Which feature of this site stands out most? It is a single arginine, sitting on a helix of the target a few residues past a short loop that carries two aspartates in a row. A binder that settles here meets positive and negative charge side by side, with greasy methionines close at hand. The target is a DUF305 domain-containing protein from Bordetella, and the binder is a small helical protein of 76 residues. Each effect described here rests on how a structure prediction model scores the interface; the structures are computed as well, and nothing is measured in a laboratory.

The target's sequence: MPTQAQQTAAPAGGAVSAQHDKAMGELAGADKDFLENAAQSGHFEIEGSKLALEKSGNADVKTFAQKMIDEHGKVGAALAALAKQKGYDAPSGPSLMQQAKLKTLDMSDDGFDKRYAEMVGVTAHEDAVTLFRKASEEAKDPDVKAFAAKTLPALKEHLTASRALQSKVGGGK
The starting binder's sequence: QPFEELSPGEQKERIVDETFKFLDVLEAIQNLTKATVKQGVENNDSELEKEAYRQFGRIAKSKMDNFLIAVFGLPQ

Structure prediction before any mutation:
Amino acid sequence: MPTQAQQTAAPAGGAVSAQHDKAMGELAGADKDFLENAAQSGHFEIEGSKLALEKSGNADVKTFAQKMIDEHGKVGAALAALAKQKGYDAPSGPSLMQQAKLKTLDMSDDGFDKRYAEMVGVTAHEDAVTLFRKASEEAKDPDVKAFAAKTLPALKEHLTASRALQSKVGGGK
Amino acid sequence: QPFEELSPGEQKERIVDETFKFLDVLEAIQNLTKATVKQGVENNDSELEKEAYRQFGRIAKSKMDNFLIAVFGLPQ
Repeated sequence: MPTQAQQTAAPAGGAVSAQHDKAMGELAGADKDFLENAAQSGHFEIEGSKLALEKSGNADVKTFAQKMIDEHGKVGAALAALAKQKGYDAPSGPSLMQQAKLKTLDMSDDGFDKRYAEMVGVTAHEDAVTLFRKASEEAKDPDVKAFAAKTLPALKEHLTASRALQSKVGGGK
Repeated sequence: QPFEELSPGEQKERIVDETFKFLDVLEAIQNLTKATVKQGVENNDSELEKEAYRQFGRIAKSKMDNFLIAVFGLPQ
């Protein structure tokens, strides 16, 4: 008779402890990385667009910036709620690298509109589309996968709008 | 156009542009270093991990020097 019978009091048919299931079943590392990067990306969009509302005199830039604040605000709230439901507190702001880029953008005066449309508009949305497309195809958590798939069309529309904005402020490149 | 031939406003915009180039390169090599270190960990290859960090240091220094040269118009 085993001297450690109380260790074998684990569920008879299951062989898996409640603690073991909780630790292993919650959120894959790649899904957590997606939520982290997506949260930081959305905060970067919002903060960059707030700078645009403060610094730009261009009506097209301001219209785009307000749309980015509103729509990334809604996406960010949904992402934070999903992350919380999965036991993860998503970042409440941009990454340090993104913060450095925002500080650098804030230094710009005459080149602000072109720089904003390039960095916060086009490049950030190209990266976001790639990030969300990968999660929509590869995320292990079905709720994370569904969130990425649901959000992806809006990010593609933002990318199209950002390229149109870039053309207007950069002289049609 | 040399830095010292620029107006003060143009000099400020040059610094902004060169700072973005430098930050973008640093971000790219940081991401590559993280991926290489992850591969070294997964394969139990501590020399790959060490080499990844050494390579990051060499590239970062080179890019910093290029940034300083570009902003101040220094000879190489």

How does the starting binder meet this surface? Mostly through its first helix. The arginine is the target's Arg115, and the binder's Asp17 forms a salt bridge with it. Binder Lys12 pairs with target Asp109, while binder Glu13 hydrogen-bonds to Ser108 and to the backbone of Asp109 and Asp110. Further along, binder Val16, Thr19, Phe20 and Leu23 pack against the target, and binder Asp24 and Glu27 both form salt bridges with target Lys101. This design is the first running best.

True or false: the Val16 to Leu mutant is predicted to bind the target less tightly than the running best does. True, and by a large margin, so the running best stays as it is. Val16 lies on the binder's first helix and packs on the target's Met107 and Ser108. The model finds no reliable position for the leucine, so its new contacts can't be read. Leucine is just as greasy but larger, so a likely reason is that this spot has little room to spare.

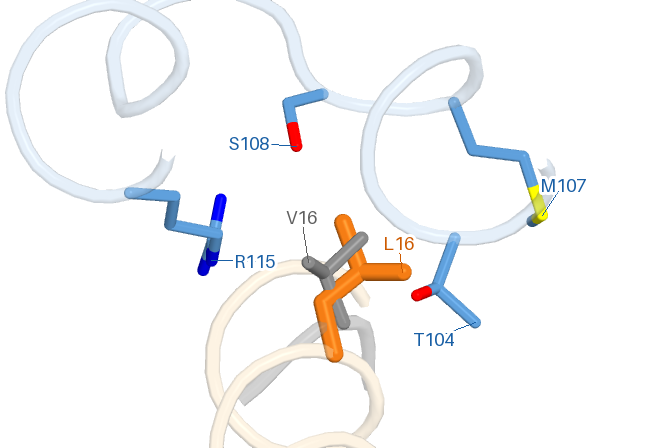
Close-up of Val16 to Leu, with the old side chain in gray, the new one in orange and the target's Thr104, Met107, Ser108 and Arg115 in blue. In every panel, a dashed line is a polar contact in that particular model; only those that persist from model to model count as bonds in the text.

Is the Phe20 to Ser mutant predicted to strengthen or weaken binding to the target? It is predicted to weaken it greatly, and the substitution is dropped. In the running best, Phe20 spreads over the target's Lys101, Thr104, Leu105, Arg115 and Met119. The serine has no dependable modelled position. Serine is small and polar, so it probably can't replace the broad greasy contact that the aromatic ring provides.

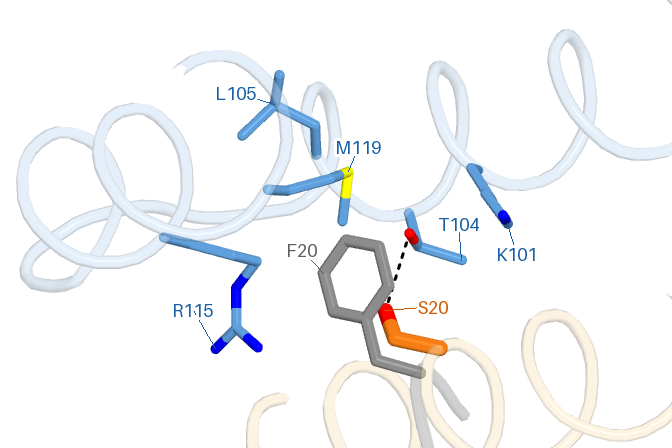
Close-up of Phe20 to Ser, with the target's Lys101, Thr104, Leu105, Arg115 and Met119.

Say whether Lys12 to Pro, Val16 to Thr and Leu26 to Val, made together, hurt or help the binder's predicted binding to the target. They hurt it, and the running best is unchanged. Before the change, Lys12 forms a salt bridge with target Asp109, Val16 packs on Met107 and Ser108, and Leu26 only grazes Met97. None of the three new side chains is placed with confidence. Proline carries no charge to offer Asp109 and tends to disrupt a helix, which may contribute, but this mutant can't show which substitution does the harm.

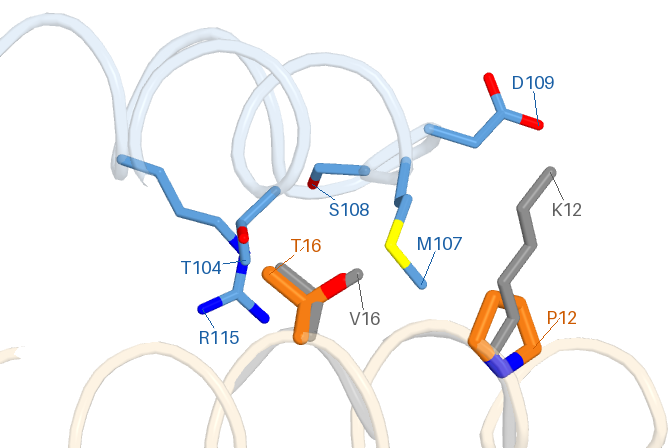
Close-up of Val16 to Thr and Lys12 to Pro, with the target's Thr104, Met107, Ser108, Asp109 and Arg115.

Does combining Phe20 to Leu, Gln30 to Glu and Val41 to Ile sacrifice predicted binding strength? No, predicted strength improves, and this mutant becomes the running best. Leu20 still packs on the target's Lys101, Thr104 and Met119 but gives up Leu105 and Arg115. Residue 30 just brushes Met97 both before and after, and residue 41 has no lasting contact with the target either way. Elsewhere, Glu13 loses its hydrogen bond to the backbone of Asp110, and Leu23 loses its packing on Met97. The contacts thus shrink while the prediction improves, so they don't explain the gain, and no single substitution can claim it.

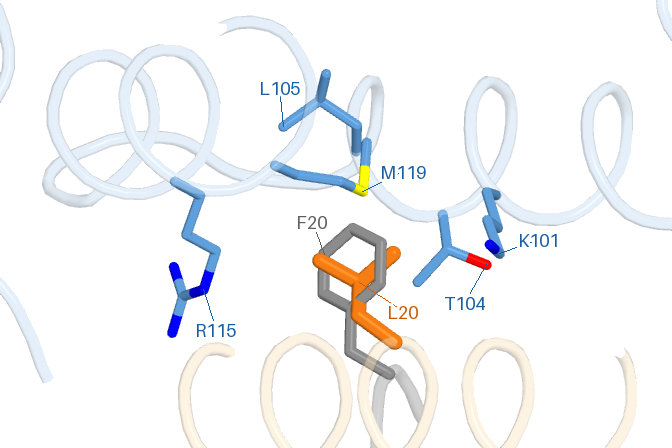
Close-up of Phe20 to Leu, with the target's Lys101, Thr104, Leu105, Arg115 and Met119.

True or false: the mutant with Glu13 to Trp, Asp17 to Glu and Leu23 to Gln is predicted to bind the target less tightly than the running best does. True, far less tightly, and all three substitutions are set aside. In the running best, Glu13 forms a salt bridge with target Arg115 and hydrogen-bonds to the backbone of Asp109, Asp17 also pairs with Arg115, and Leu23 packs on Ala100 and Lys101. The replacements have no trustworthy placement. Tryptophan has no negative charge for Arg115, which is one plausible cost, though the three effects can't be separated.

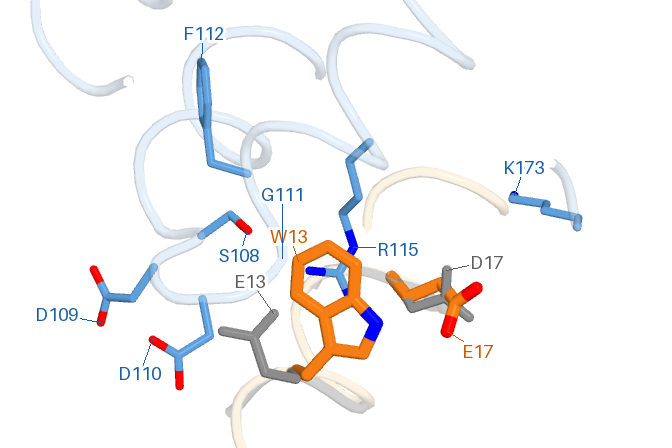
Close-up of Glu13 to Trp and Asp17 to Glu, with the mutant laid onto the earlier design's pose and the target's Ser108, Asp109, Asp110, Gly111, Phe112, Arg115 and Lys173 shown.

Is the Glu27 to Asp mutant predicted to strengthen or weaken binding to the target? Neither; predicted binding stays about the same, and the running best keeps its glutamate. Both side chains pack on target Met97 and form a salt bridge with Lys101. Aspartate is shorter but carries the same negative charge, which is probably why the swap is tolerated.

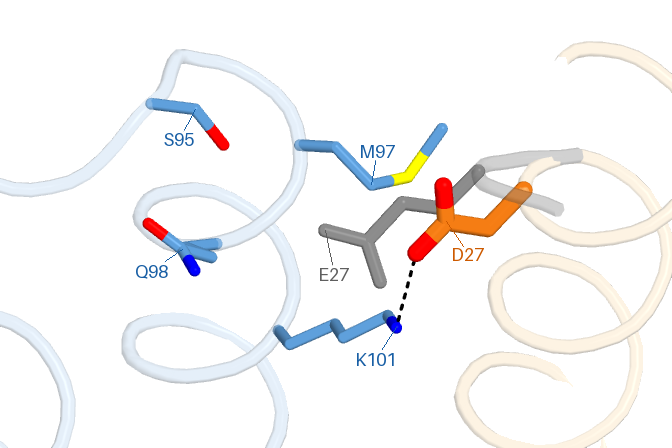
Close-up of Glu27 to Asp, with the target's Ser95, Met97, Gln98 and Lys101.

Say whether Arg14 to Lys, Glu27 to Asp and Arg58 to Ile together hurt or help the binder's predicted binding to the target. Neither; the mutant is level with the running best, which stays in place. Asp27 again keeps both the packing on Met97 and the salt bridge with Lys101. Residue 14 on the first helix and residue 58 on the second make no lasting contact with the target before or after, so it is unsurprising that changing them shifts little.

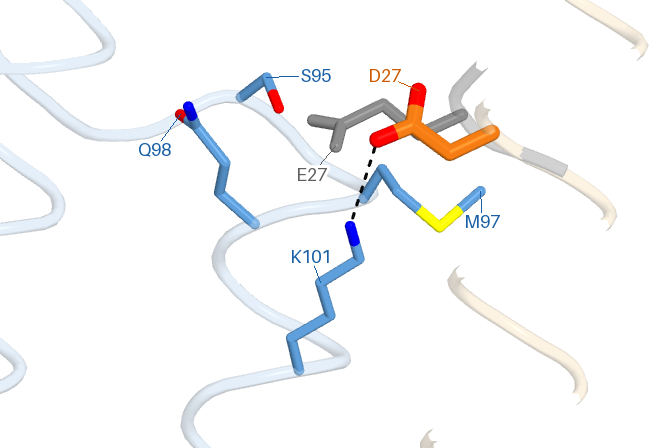
Close-up of Glu27 to Asp in the triple mutant, with the target's Ser95, Met97, Gln98 and Lys101.

Does Asp17 to Tyr sacrifice predicted binding strength? Yes, strength is sacrificed, and the aspartate stays. Asp17 holds target Arg115 through a salt bridge; Tyr17 still reaches the same arginine but only packs against it. Here the substitution stands alone, so the comparison is clean. Tyrosine is neutral, and the loss of opposite charges facing each other is the likely cause.

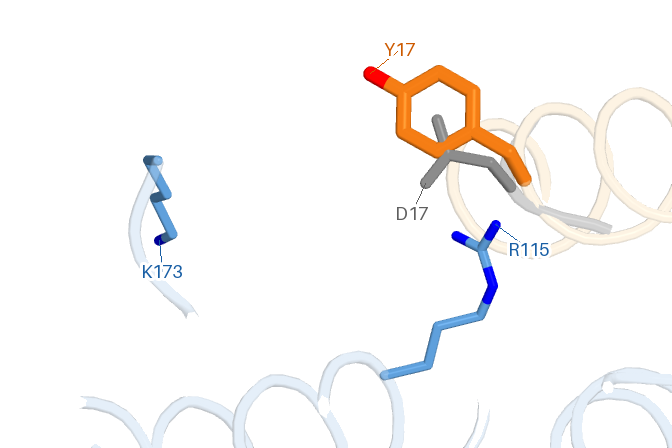
Close-up of Asp17 to Tyr, with the target's Arg115 and Lys173.

True or false: the Arg14 to Lys mutant is predicted to bind the target less tightly than the running best does. False; predicted binding is roughly equal, and the running best is kept. Neither side chain has a steady contact with the target, and both are positively charged, so little changes at the interface.

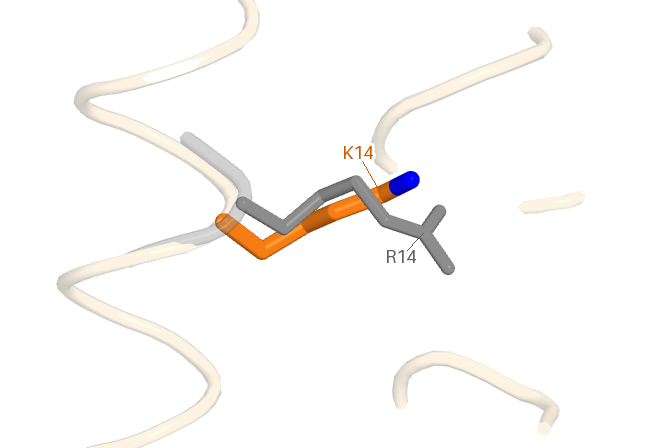
Close-up of Arg14 to Lys, where no target residue is close enough to be drawn.

Is the Leu20 to Glu mutant predicted to strengthen or weaken binding to the target? It is predicted to weaken it severely, so Leu20 remains. The leucine packs on the target's Lys101, Thr104 and Met119, whereas the glutamate can't be placed reliably. Lys101 might seem to invite a negative charge, but a charged side chain is probably a poor substitute for greasy packing here, much as polar serine is.

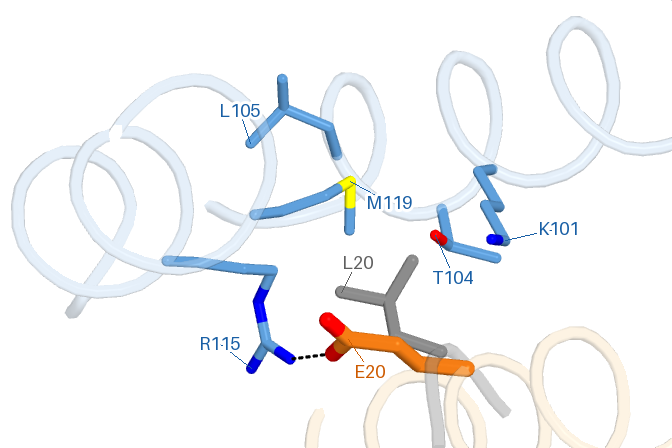
Close-up of Leu20 to Glu, with the target's Lys101, Thr104, Leu105, Arg115 and Met119.

Say whether Phe22 to Ile hurts or helps the binder's predicted binding to the target. It helps, by a large margin, and the mutant becomes the running best. Yet residue 22, on the first helix, has no steady contact with the target before or after. The changes appear elsewhere: Glu13 regains its hydrogen bond to the backbone of Asp110, and on the second helix Met64 now packs on Met97 and Asp65 on Leu96. In exchange, Leu20 loses its packing on Lys101 and Met119, and binder Lys38 loses a salt bridge with target Asp33. These shifts don't clearly account for so large a gain.

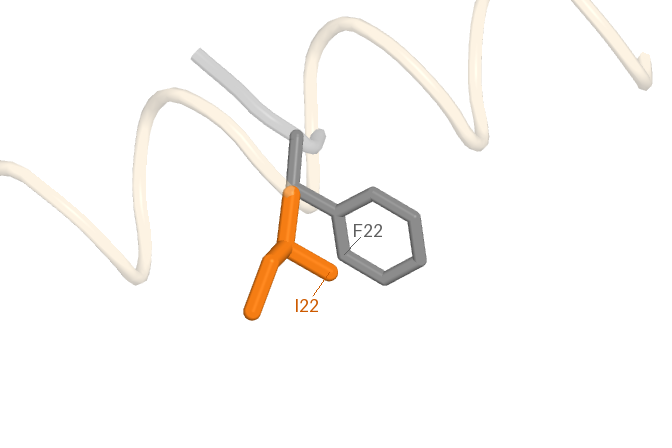
Close-up of Phe22 to Ile, where no target residue is close enough to be drawn.

Does combining Leu20 to Ser, Leu23 to Tyr and Leu26 to Arg sacrifice predicted binding strength? Yes, a great deal of it, and the three leucines stay. In the running best, Leu20 packs on target Thr104, Leu23 on Ala100 and Lys101, and Leu26 on Met97. No replacement has a confident position. Two greasy side chains become polar or charged, which plausibly weakens the packing, but the blame can't be divided among the three.

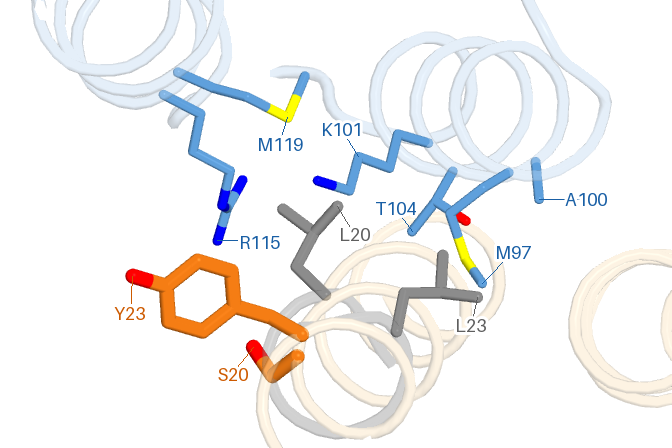
Close-up of Leu23 to Tyr and Leu20 to Ser, with the mutant laid onto the earlier design's pose and the target's Met97, Ala100, Lys101, Thr104, Arg115 and Met119 shown.

True or false: the Pro75 to Gly mutant is predicted to bind the target less tightly than the running best does. False; predicted binding is roughly equal, and the proline is kept. Residue 75 sits in the loop near the binder's end. Proline lightly touches the target's Leu96 and Gln99, and glycine lightly touches only Gln99. So slight a contact probably has little to lose.

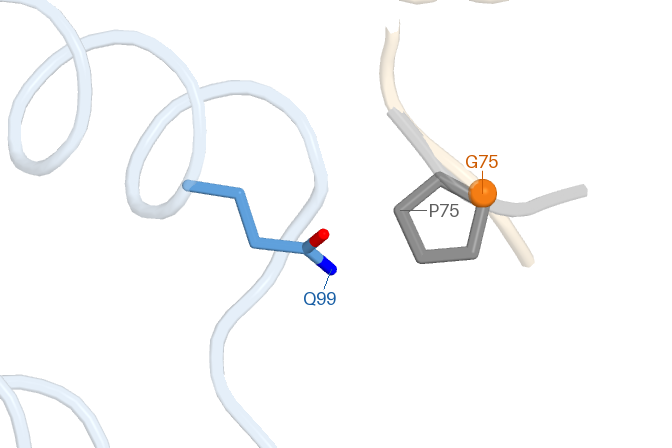
Close-up of Pro75 to Gly, with the target's Gln99.

Is the mutant with Lys12 to Trp, Leu23 to Tyr and Leu26 to Asp predicted to strengthen or weaken binding to the target? It is predicted to weaken it greatly, and the running best stands. There, Lys12 forms a salt bridge with target Asp109 and hydrogen-bonds to the backbone of Met107, while Leu23 and Leu26 pack as before. The new side chains have no dependable placement. Tryptophan can't supply the positive charge that faces Asp109, a likely cost, but one that can't be isolated from the other two changes.

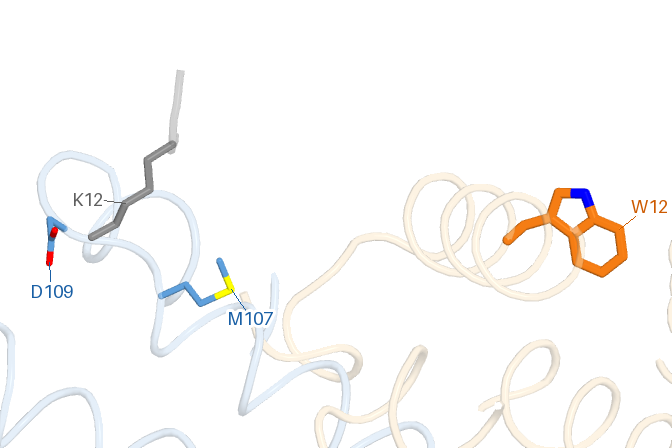
Close-up of Lys12 to Trp, with the mutant laid onto the earlier design's pose and the target's Met107 and Asp109 shown.

Say whether Thr19 to Trp, Leu23 to Asp and Glu30 to Phe together hurt or help the binder's predicted binding to the target. They hurt it badly, and the running best is retained. Thr19 packs on target Thr104, Leu23 on Ala100 and Lys101, and Glu30 only skims Met97. The mutant's side chains can't be placed with confidence. Tryptophan is far bulkier than threonine and may not fit, but the combination hides each substitution's share.

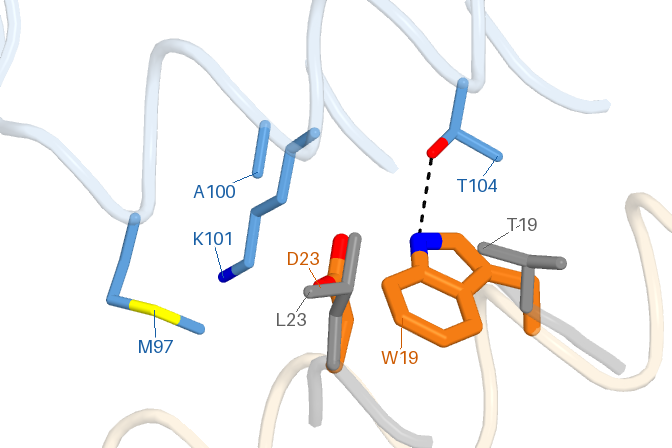
Close-up of Leu23 to Asp and Thr19 to Trp, with the target's Met97, Ala100, Lys101 and Thr104.

Which design is the best overall? It is the starting binder with Phe20 to Leu, Phe22 to Ile, Gln30 to Glu and Val41 to Ile, and its predicted binding is far stronger than the start's.

The final binder's sequence: QPFEELSPGEQKERIVDETLKILDVLEAIENLTKATVKQGIENNDSELEKEAYRQFGRIAKSKMDNFLIAVFGLPQ

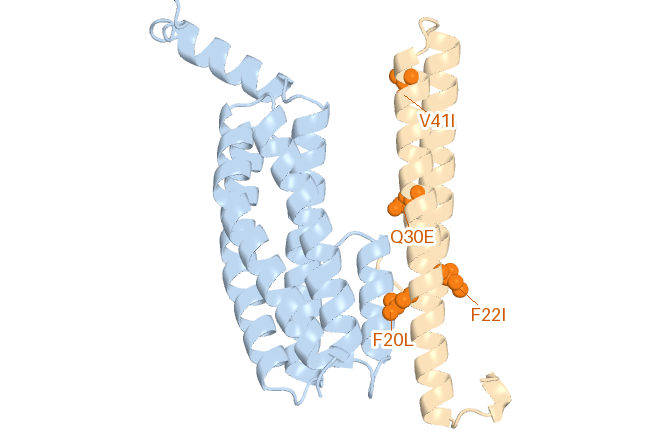
The whole final complex, with the target in pale blue, the binder in pale orange and the side chains that differ from the start as orange spheres.

What, then, does this target want from a binder? The predictions favor a first helix that matches charge with charge at its edges and packs greasy side chains between them. Asp17 is the clearest case: a negative charge facing target Arg115 is favored over a neutral tyrosine. Glu13 also pairs with Arg115, and Lys12 with Asp109; keeping both charges looks wise, although their replacements are tested only in combinations. At position 27, either acid serves Lys101 equally well.

Which positions call for greasy side chains? Position 20 favors leucine, while serine and glutamate are best avoided. Position 16 favors valine over the larger leucine. Leucines at 23 and 26 seem worth keeping, since every mutant that changes them is predicted to be weaker, but always alongside other substitutions. The same doubt covers bulky tryptophan at 19.

Where is there freedom? Positions 14 and 75 tolerate the substitutions tried, and 58 appears to as well. Position 22 carries a caution: isoleucine is strongly favored there without touching the target, so a residue away from the contacts can still matter.